Editing an antibody against a MoaD/ThiS family protein

The target is a MoaD/ThiS family protein from the Asgard group of archaea, and the binder is an antibody Fv with a heavy and a light chain.

Target sequence: MLIRFKSFGPLRRLLTTSELTLEMPEDATVNDVIHTIIESSGSDARQLLYDSGKFSGNFIVLVNKTDVDRLDGLNTRLSPGDQVIVLPHVQGG

Starting design: VH: QVQLVESGGGLVKPGGSLRLSCAASGFTFRIQLMNWVRQAPGKGLEWVGRIYQKVFGGTTDHAAPVKGRFAISRDDSENTLYLQMNSLKTEDTAVYYCTTPESFPTPDQRKMFHVWGQGTMVTVSS VL: DIQMTQSPSSLSASVGDRVTITCRAGQSVKGNINWYQQKPGKAPKLLIYAADTLTSGVPSRFSGSGSGTDFTLTISSLQREDFATYYCQQLGRVPSFGGGTKVEIK

A model of the two together, with the target as the first chain:
């Protein structure tokens, strides 16, 4: 299936392309998209997005404009044509 | 610029073997699922097989007519996709394309670039 | 394997005509459908993915619709550059193409 990906802020500045179309397996998740993007940038993207193996709270991940925290988190399964967006998050405290 | 270039086609006898290559440039090859598609002269398109990204184990799938005879591999360090064709039959005669769904913004933004190569012709004939 | 039945196999049309091409899947494909355009001597070009999502840079006169087993590609006002052969493809476990529709000038 084909998935759209877009990034903003610090991640956008790391990636050579801020928008992509990716072909993924039918059962792919948001986490699979994130790992695919890390393969494009190597350790810099990994260090930005992860802290000690945990996805950073400094980022919001959307699927079709819905925050994955209101879905199944990074385990949210994707459908053909879904858009995955990663953007910076300002947290209180 | 985004480019795919197929090579290795030619004339081969039934039962023979051929190895096709697909050289990729201008995009991040290792993050894309890659496909082989063929088209017999005057006929429609036929999916041949695919190879997944490393994040999905780099596994392959093949169409039933070629399963067990064709093998797909990739070299992410060389940005190259391969199709090994063994036990070739006359019905394998076709133009072979490698494809990627890579899209990127252009200044025009209305110009979509999904990369198909120009193809390489494989002729299986006595 | 999922068989894709594409119709018509050919049609004749004039510039400005509304053109409709259909594909029927032998079983549900959950909207995992691509549409391609191919001109003679050239590689195919992806127009639409996920049944209805227009590829960037493709003119807005192209649209896709459908769900389950029945899918449609529509060209709202045919242009001279649209005379080509069109293919649908399902992207399930074993991808398969429809037989194609040749759109010819009347």
């Amino acid at each position: 299936m084909l998935i759209r990906f877009k990034s903003f802020g610090p991640l956008r500045r790391l990636l050579t392309t801020s928008e992509l179309t990716l072909e993924m397996p039918e059962d792919a998740t948001v986490n699979d998209v994130i790992h695919t993007i890390i393969e494009s940038s190597g350790s810099d993207a990994r260090q930005l997005l992860y802290d000690s193996g945990k996805f950073s709270g400094n980022f919001i991940v959307l699927v079709n404009k819905t925050d994955v925290d209101r879905l199944d988190g990074l385990n949210t399964r994707l459908s053909p044509g879904d858009q995955v967006i990663v953007l910076p998050h300002v947290q209180g405290g | 610029q985004v480019q795919l270039v197929e090579s290795g086609g030619g004339l081969v006898k039934p039962g023979g073997s051929l190895r096709l290559s697909c050289a990729a440039s201008g995009f991040t090859f290792r993050i894309q699922l890659m496909n082989w598609v063929r088209q017999a002269p005057g006929k429609g398109l036929e999916w041949v097989g695919r190879i997944y990204q490393k994040v999905f184990g780099g596994t392959t799938d093949h169409a039933a007519p070629v399963k067990g005879r064709f093998a797909i591999s990739r070299d992410d360090s060389e940005n190259t996709l391969y199709l090994q064709m063994n036990s070739l039959k006359t019905e394998d005669t076709a133009v072979y394309y490698c494809t990627t769904p890579e899209s990127f913004p252009t200044p025009d933004q209305r110009k979509m670039f999904h990369v198909w190569g120009q193809g390489t012709m494989v002729t299986v004939s006595s | 394997d999922i068989q894709m039945t594409q119709s018509p196999s050919s049609l004749s049309a004039s510039v400005g005509d509304r053109v409709t091409i259909t594909c029927r899947a032998g079983q549900s494909v959950k909207g995992n459908i691509n549409w391609y355009q191919q001109k003679p001597g050239k590689a195919p070009k992806l127009l639409i993915y996920a049944a209805d999502t227009l590829t960037s840079g493709v003119p807005s006169r192209f649209s896709g619709s459908g769900s389950g087993t029945d899918f449609t590609l529509t060209i709202s006002s045919l242009q001279r550059e649209d005379f080509a052969t069109y293919y649908c493809q399902q992207l399930g476990r074993v991808p398969s193409f429809g037989g194609g529709t040749k759109v010819e000038i009347k």

The site covers the target's first strand, the strand around Thr21, the helix from Asp32 to Ser41 and nearby loops, including the one bearing Pro80. Residues are numbered sequentially along each chain, not by an antibody scheme. All structures and effects here come from computation, not from experiment. Each step edits the running best, initially the starting design, and is compared with it.

1. What is the expected affinity change for the light G31D variant? A large decrease. Light Gly31, in CDR-L1, only grazes the target's Pro80, and with aspartate there the model cannot place the binder reliably. A charged side chain may be hard to accommodate beside proline in this arrangement, but the contacts do not establish a cause. The edit is dropped.

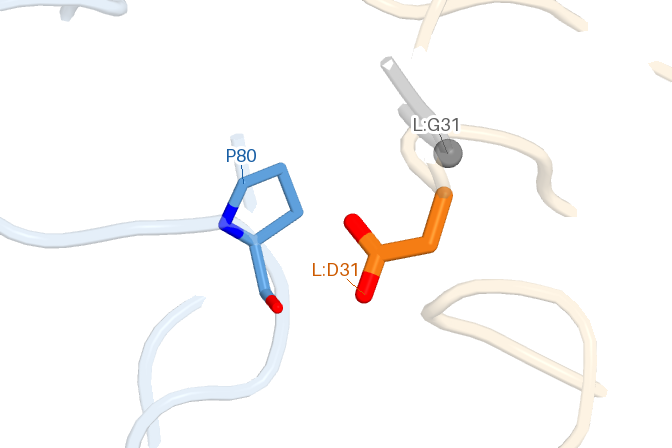
Light G31D overlaid on the earlier pose near target Pro80, with the old side chain gray, the new one orange and target residues blue. Each close-up shows one of several predicted models, with close polar atoms joined by dashes; the discussion ignores those that don't recur across predictions.

2. Is the light R93Y variant predicted to lose affinity for the target? Yes, a great deal. Light Arg93, in CDR-L3, lies just within reach of the target's Glu26, and the tyrosine variant has no dependable pose. Losing a positive charge near that glutamate could matter, though so faint a contact hardly explains the size of the effect. Arginine stays.

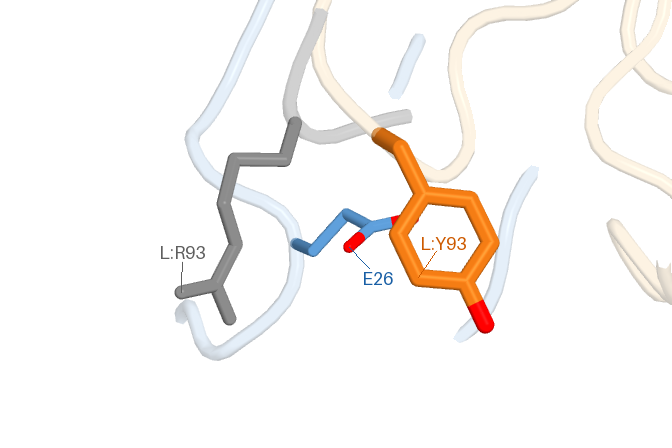
Light R93Y overlaid on the earlier pose, with target Glu26.

3. True or false: heavy F56L makes the design a weaker binder in the model. False, it is predicted to become stronger. In CDR-H2, leucine rests against the same target residues as phenylalanine: Met24, Pro25 and Asp32. Heavy Gln32 gains contact with the target's Leu22 and a hydrogen bond to the Glu23 backbone, while heavy Arg30 gains packing on Glu39 and loses its bond to the Ser40 backbone. The smaller hydrophobic side chain may let the neighboring loop settle better. This becomes the running best.

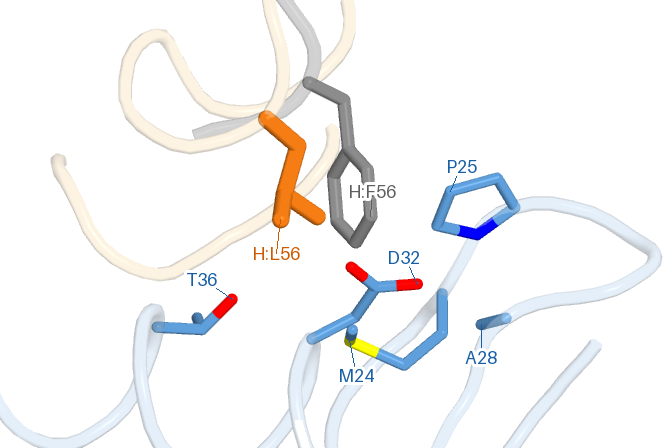
Heavy F56L with target Met24, Pro25, Asp32 and Thr36.

4. In your opinion, does heavy P101L push the computed affinity up or down? Down, and sharply. Heavy Pro101, in CDR-H3, nestles against the target's Leu2 and Glu23, whereas the leucine variant finds no convincing placement. Proline is compact and restrains the backbone, so it may help shape this loop. It is retained.

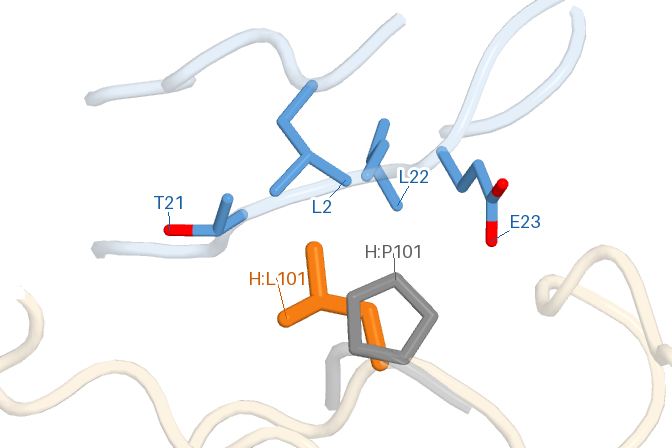
Heavy P101L with target Leu2, Thr21, Leu22 and Glu23.

5. Would you expect heavy Y52E to loosen this binder's hold on the target? Yes, the predicted hold loosens greatly. The ring of heavy Tyr52, in CDR-H2, lies against the target's Pro25, and with glutamate no trustworthy pose emerges. The edit probably costs a good nonpolar contact while bringing negative charge toward the acidic Glu23 and Glu26. It is discarded.

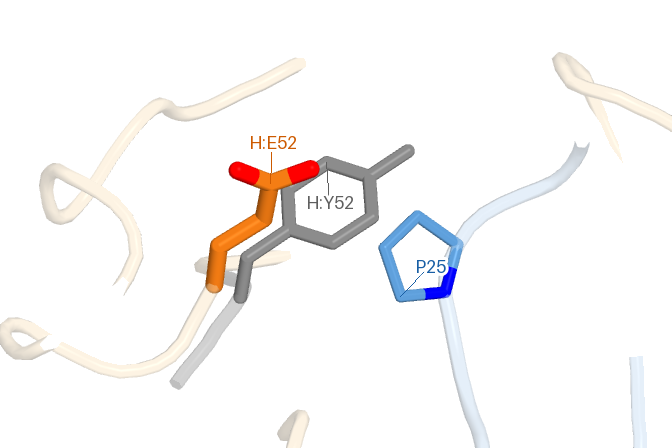
Heavy Y52E overlaid on the earlier pose, with target Pro25.

6. Is modelled binding worse or better with heavy P101L + heavy P105E + light I33L? Worse. Heavy Leu101 keeps the target's Leu2 but loses Glu23. In CDR-H3, heavy Pro105 only brushes the target's Glu19; its replacement makes a backbone-to-backbone hydrogen bond there but brings like charges together. Light position 33, in CDR-L1, has no lasting target contact either way. Heavy Ile31 and Gln32 also lose the target's Leu22, and Gln32 its bond to the Thr21 backbone. Repulsion and lost packing may both contribute, although the combination fares less badly than P101L alone. None of these edits is kept.

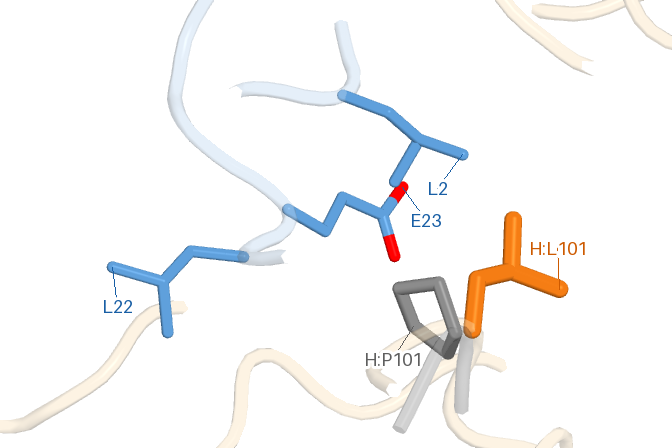
Heavy P101L, as part of the combination, with target Leu2, Leu22 and Glu23.

7. What affinity change is expected for the heavy R30H variant? A large decrease. Heavy Arg30, in CDR-H1, leans on the target's Glu39. Histidine keeps that contact and adds a hydrogen bond to the Glu39 backbone, but heavy Gln32 loses its bond to the target's Glu23 backbone. That trade does not fully explain the drop; a mostly neutral ring may suit this acidic spot less well than arginine. The running best stands.

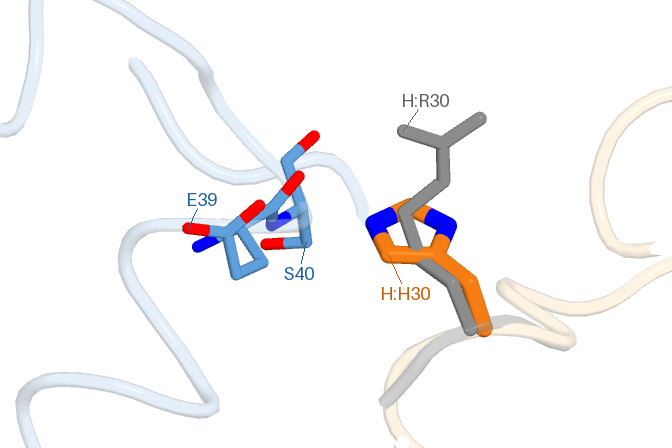
Heavy R30H with target Glu39 and Ser40.

8. Does the light N32K variant lose predicted affinity for the target? Yes, heavily. Light Asn32, in CDR-L1, fits against the target's Met1 and Pro80, and lysine leaves the docking uncertain. A long, charged side chain may be a poor match for these nonpolar neighbors. Asparagine remains.

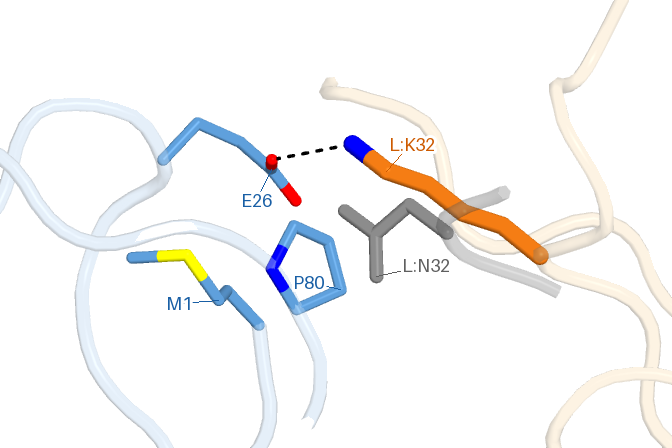
Light N32K with target Met1, Glu26 and Pro80.

9. True or false: heavy R30F + heavy Q53L + light Y49F weakens computed binding. True, it becomes far weaker. In the running best, heavy Arg30 touches the target's Glu39, heavy Gln53 in CDR-H2 hydrogen-bonds to the Glu23 backbone, and the framework residue light Tyr49 meets Leu2 and Arg4. The variant has no reliable pose. Each edit removes a polar group, but their effects cannot be separated, and all are set aside.

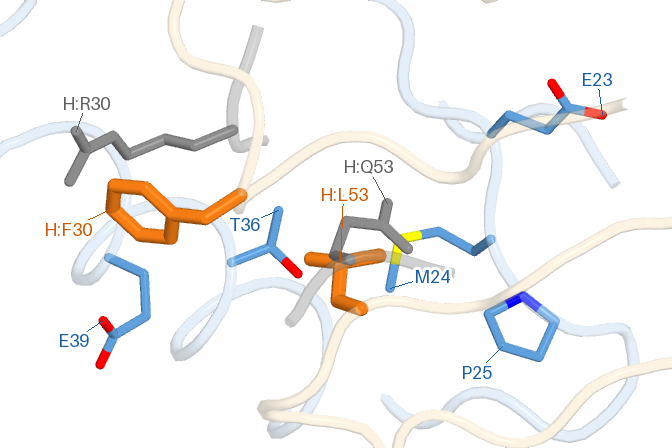
Heavy Q53L and heavy R30F with target Glu23, Met24, Pro25 and Glu39.

10. Which way do you think heavy Y52F pushes the predicted affinity, up or down? Up. Where tyrosine touches the target's Pro25, phenylalanine spreads across Glu23, Met24 and Pro25, and the pose shifts. Heavy Arg30 trades packing on the target's Glu39 for a salt bridge, heavy Arg50 forms one with Glu23, and heavy Phe104 reaches Leu22. Heavy Thr28 and Ile31 give up the target's Ser40 and Leu22, respectively. Together with step 5, this suggests that the ring is the useful part, and that removing its hydroxyl allows a closer fit. This is the new running best.

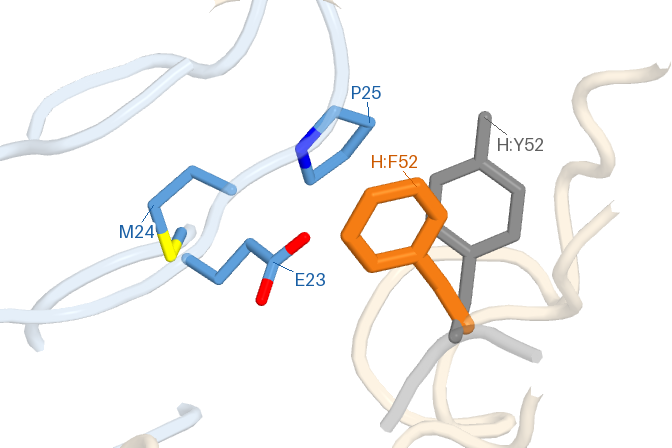
Heavy Y52F with target Glu23, Met24 and Pro25.

11. Would you expect heavy F104V to loosen the binder's hold? Yes, in the model it loosens drastically. Heavy Phe104, in CDR-H3, sits between the target's strand and helix, against Leu20, Leu22, Thr36, Ile37 and Ser40. With valine, no pose is convincing. Though also hydrophobic, valine is probably too short to fill this space, and phenylalanine is kept.

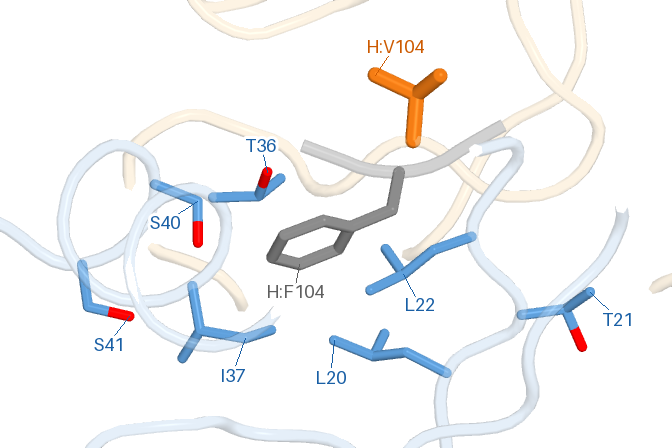
Heavy F104V with target Leu20, Leu22, Thr36, Ile37 and Ser40.

12. Is predicted binding worse or better with heavy R30Y + heavy I31V + light N32R? Much worse. Before the edits, heavy Arg30 pairs with the target's Glu39, its CDR-H1 neighbor Ile31 touches Glu39 and Ser40, and light Asn32 touches Leu2. Afterward the binder cannot be placed with confidence. The result echoes steps 7 and 8, but no single edit can be blamed, and none is carried forward.

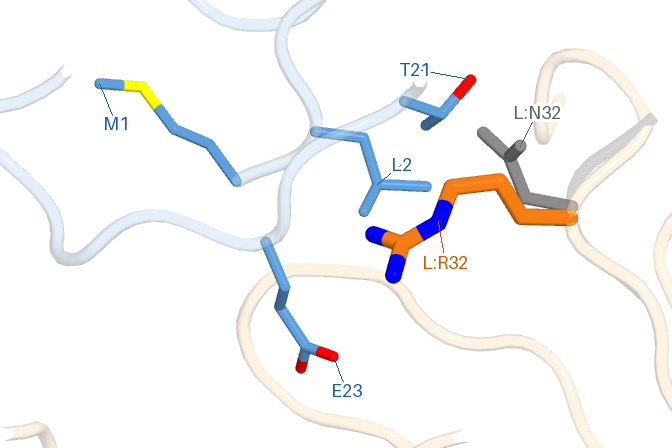
Light N32R overlaid on the earlier pose, with target Met1, Leu2, Thr21 and Glu23.

13. What is the expected affinity change for heavy R50H + heavy P105Y + heavy P107Y? A large decrease. Heavy Arg50, in CDR-H2, forms a salt bridge with the target's Glu23, while neither CDR-H3 proline is in steady contact. The variant yields no credible pose. Losing the charge pair, reshaping the loop with bulky tyrosines, or both could be responsible. The running best is unchanged.

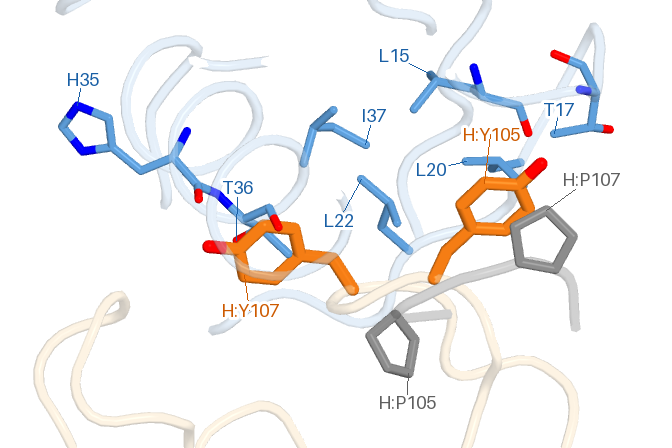
Heavy P107Y and heavy P105Y overlaid on the earlier pose, with target Leu15, Leu20, Leu22 and Ile37.

14. Is the heavy R50P variant computed to lose affinity for the target? Yes, by a wide margin. This time the arginine paired with the target's Glu23 is replaced alone, and again the pose is unresolved. Proline removes the charge and may also distort the backbone, so the loss need not reflect the salt bridge alone. The edit is dropped.

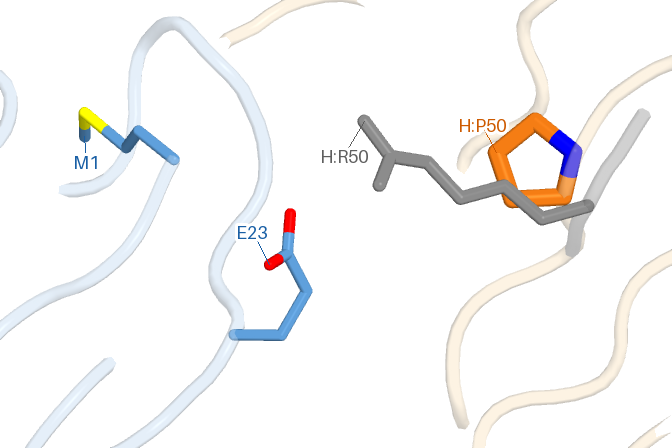
Heavy R50P with target Met1 and Glu23.

15. True or false: heavy E102L + light G31D + light G92A makes for a weaker predicted binder. False, it makes a stronger one. None of the original residues holds a steady contact. Now heavy Leu102 in CDR-H3 rests on the target's Thr21, light Asp31 forms a salt bridge with Arg4, and light Ala92 in CDR-L3 meets Pro80. Light Lys30 and Asn32 also reach the target's Pro80, and Asn32 bonds to the Leu2 backbone, though light Arg93 loses a salt bridge with Glu26. The credit cannot be divided. G31D fares badly alone in step 1, so its value seems to depend on the accompanying edits or the shifted pose. The variant becomes the running best.

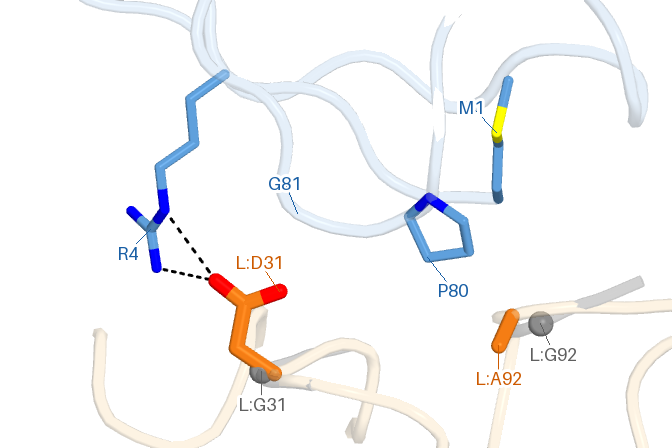
Light G92A and light G31D, old binder overlaid on the new pose, with target Met1, Arg4, Pro80 and Gly81.

16. Would you say heavy L33A + heavy S103N + light P95Y pushes modelled affinity up or down? Neither direction, it seems. Heavy Ala33 in CDR-H1 touches the target's Glu23, as leucine does. Heavy Asn103 in CDR-H3 meets Leu20 and hydrogen-bonds to Thr21, where serine has no steady contact. Light Tyr95 in CDR-L3 packs against and bonds to Glu23, which proline only skims. The pose shifts, adding heavy CDR-H1 contacts with the target's Thr21, Thr36 and Ser40, but breaking heavy Arg30's salt bridge and parting heavy Phe104 from Leu22 and heavy Pro105 from Leu20. Gains and losses appear to cancel, and the running best stays.

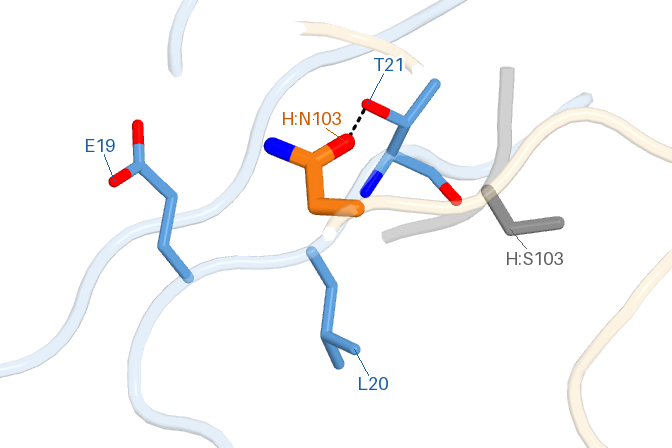
Heavy S103N, old binder overlaid on the new pose, with target Glu19, Leu20 and Thr21.

The best design overall is that of step 15, carrying heavy Y52F + F56L + E102L and light G31D + G92A. It has a confidently modelled interface and is predicted to bind far better than the starting design.

Final design: VH: QVQLVESGGGLVKPGGSLRLSCAASGFTFRIQLMNWVRQAPGKGLEWVGRIFQKVLGGTTDHAAPVKGRFAISRDDSENTLYLQMNSLKTEDTAVYYCTTPLSFPTPDQRKMFHVWGQGTMVTVSS VL: DIQMTQSPSSLSASVGDRVTITCRAGQSVKDNINWYQQKPGKAPKLLIYAADTLTSGVPSRFSGSGSGTDFTLTISSLQREDFATYYCQQLARVPSFGGGTKVEIK

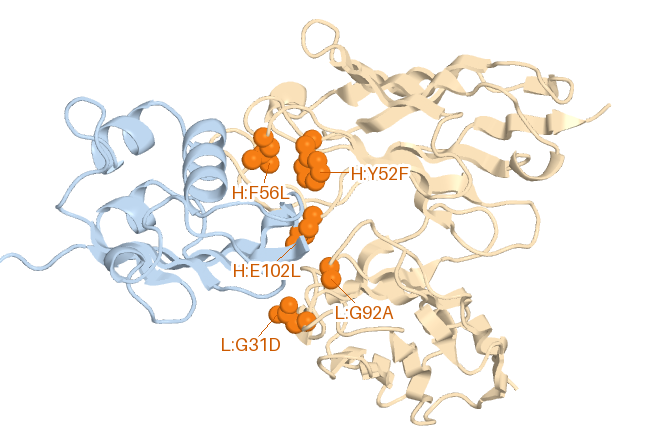
The final complex, with the target pale blue, the binder pale orange and side chains that differ from the start as orange spheres.

Against this target, the predictions favor hydrophobic anchors flanked by matched charges. Heavy position 104 wants a large ring against the target's Leu20, Leu22 and Ile37. Over the target's Met24 and Pro25, phenylalanine is preferred at heavy 52 and leucine at heavy 56. Arginines at heavy 30 and 50 complement the target's Glu39 and Glu23, and proline is favored at heavy 101. Light 32 suits a small polar residue that can bond to the target's Leu2 backbone. Leucine at heavy 102, aspartate at light 31 and alanine at light 92, facing the target's Thr21, Arg4 and Pro80, are supported only as a set.

The predictions argue against shrinking heavy Phe104, placing an acid at heavy 52, putting long basic side chains at light 32, and replacing heavy Arg30, heavy Arg50 or light Arg93 with the residues tried here. Extra hydrogen bonds offer no expected gain when they come at the cost of established packing and charge pairs.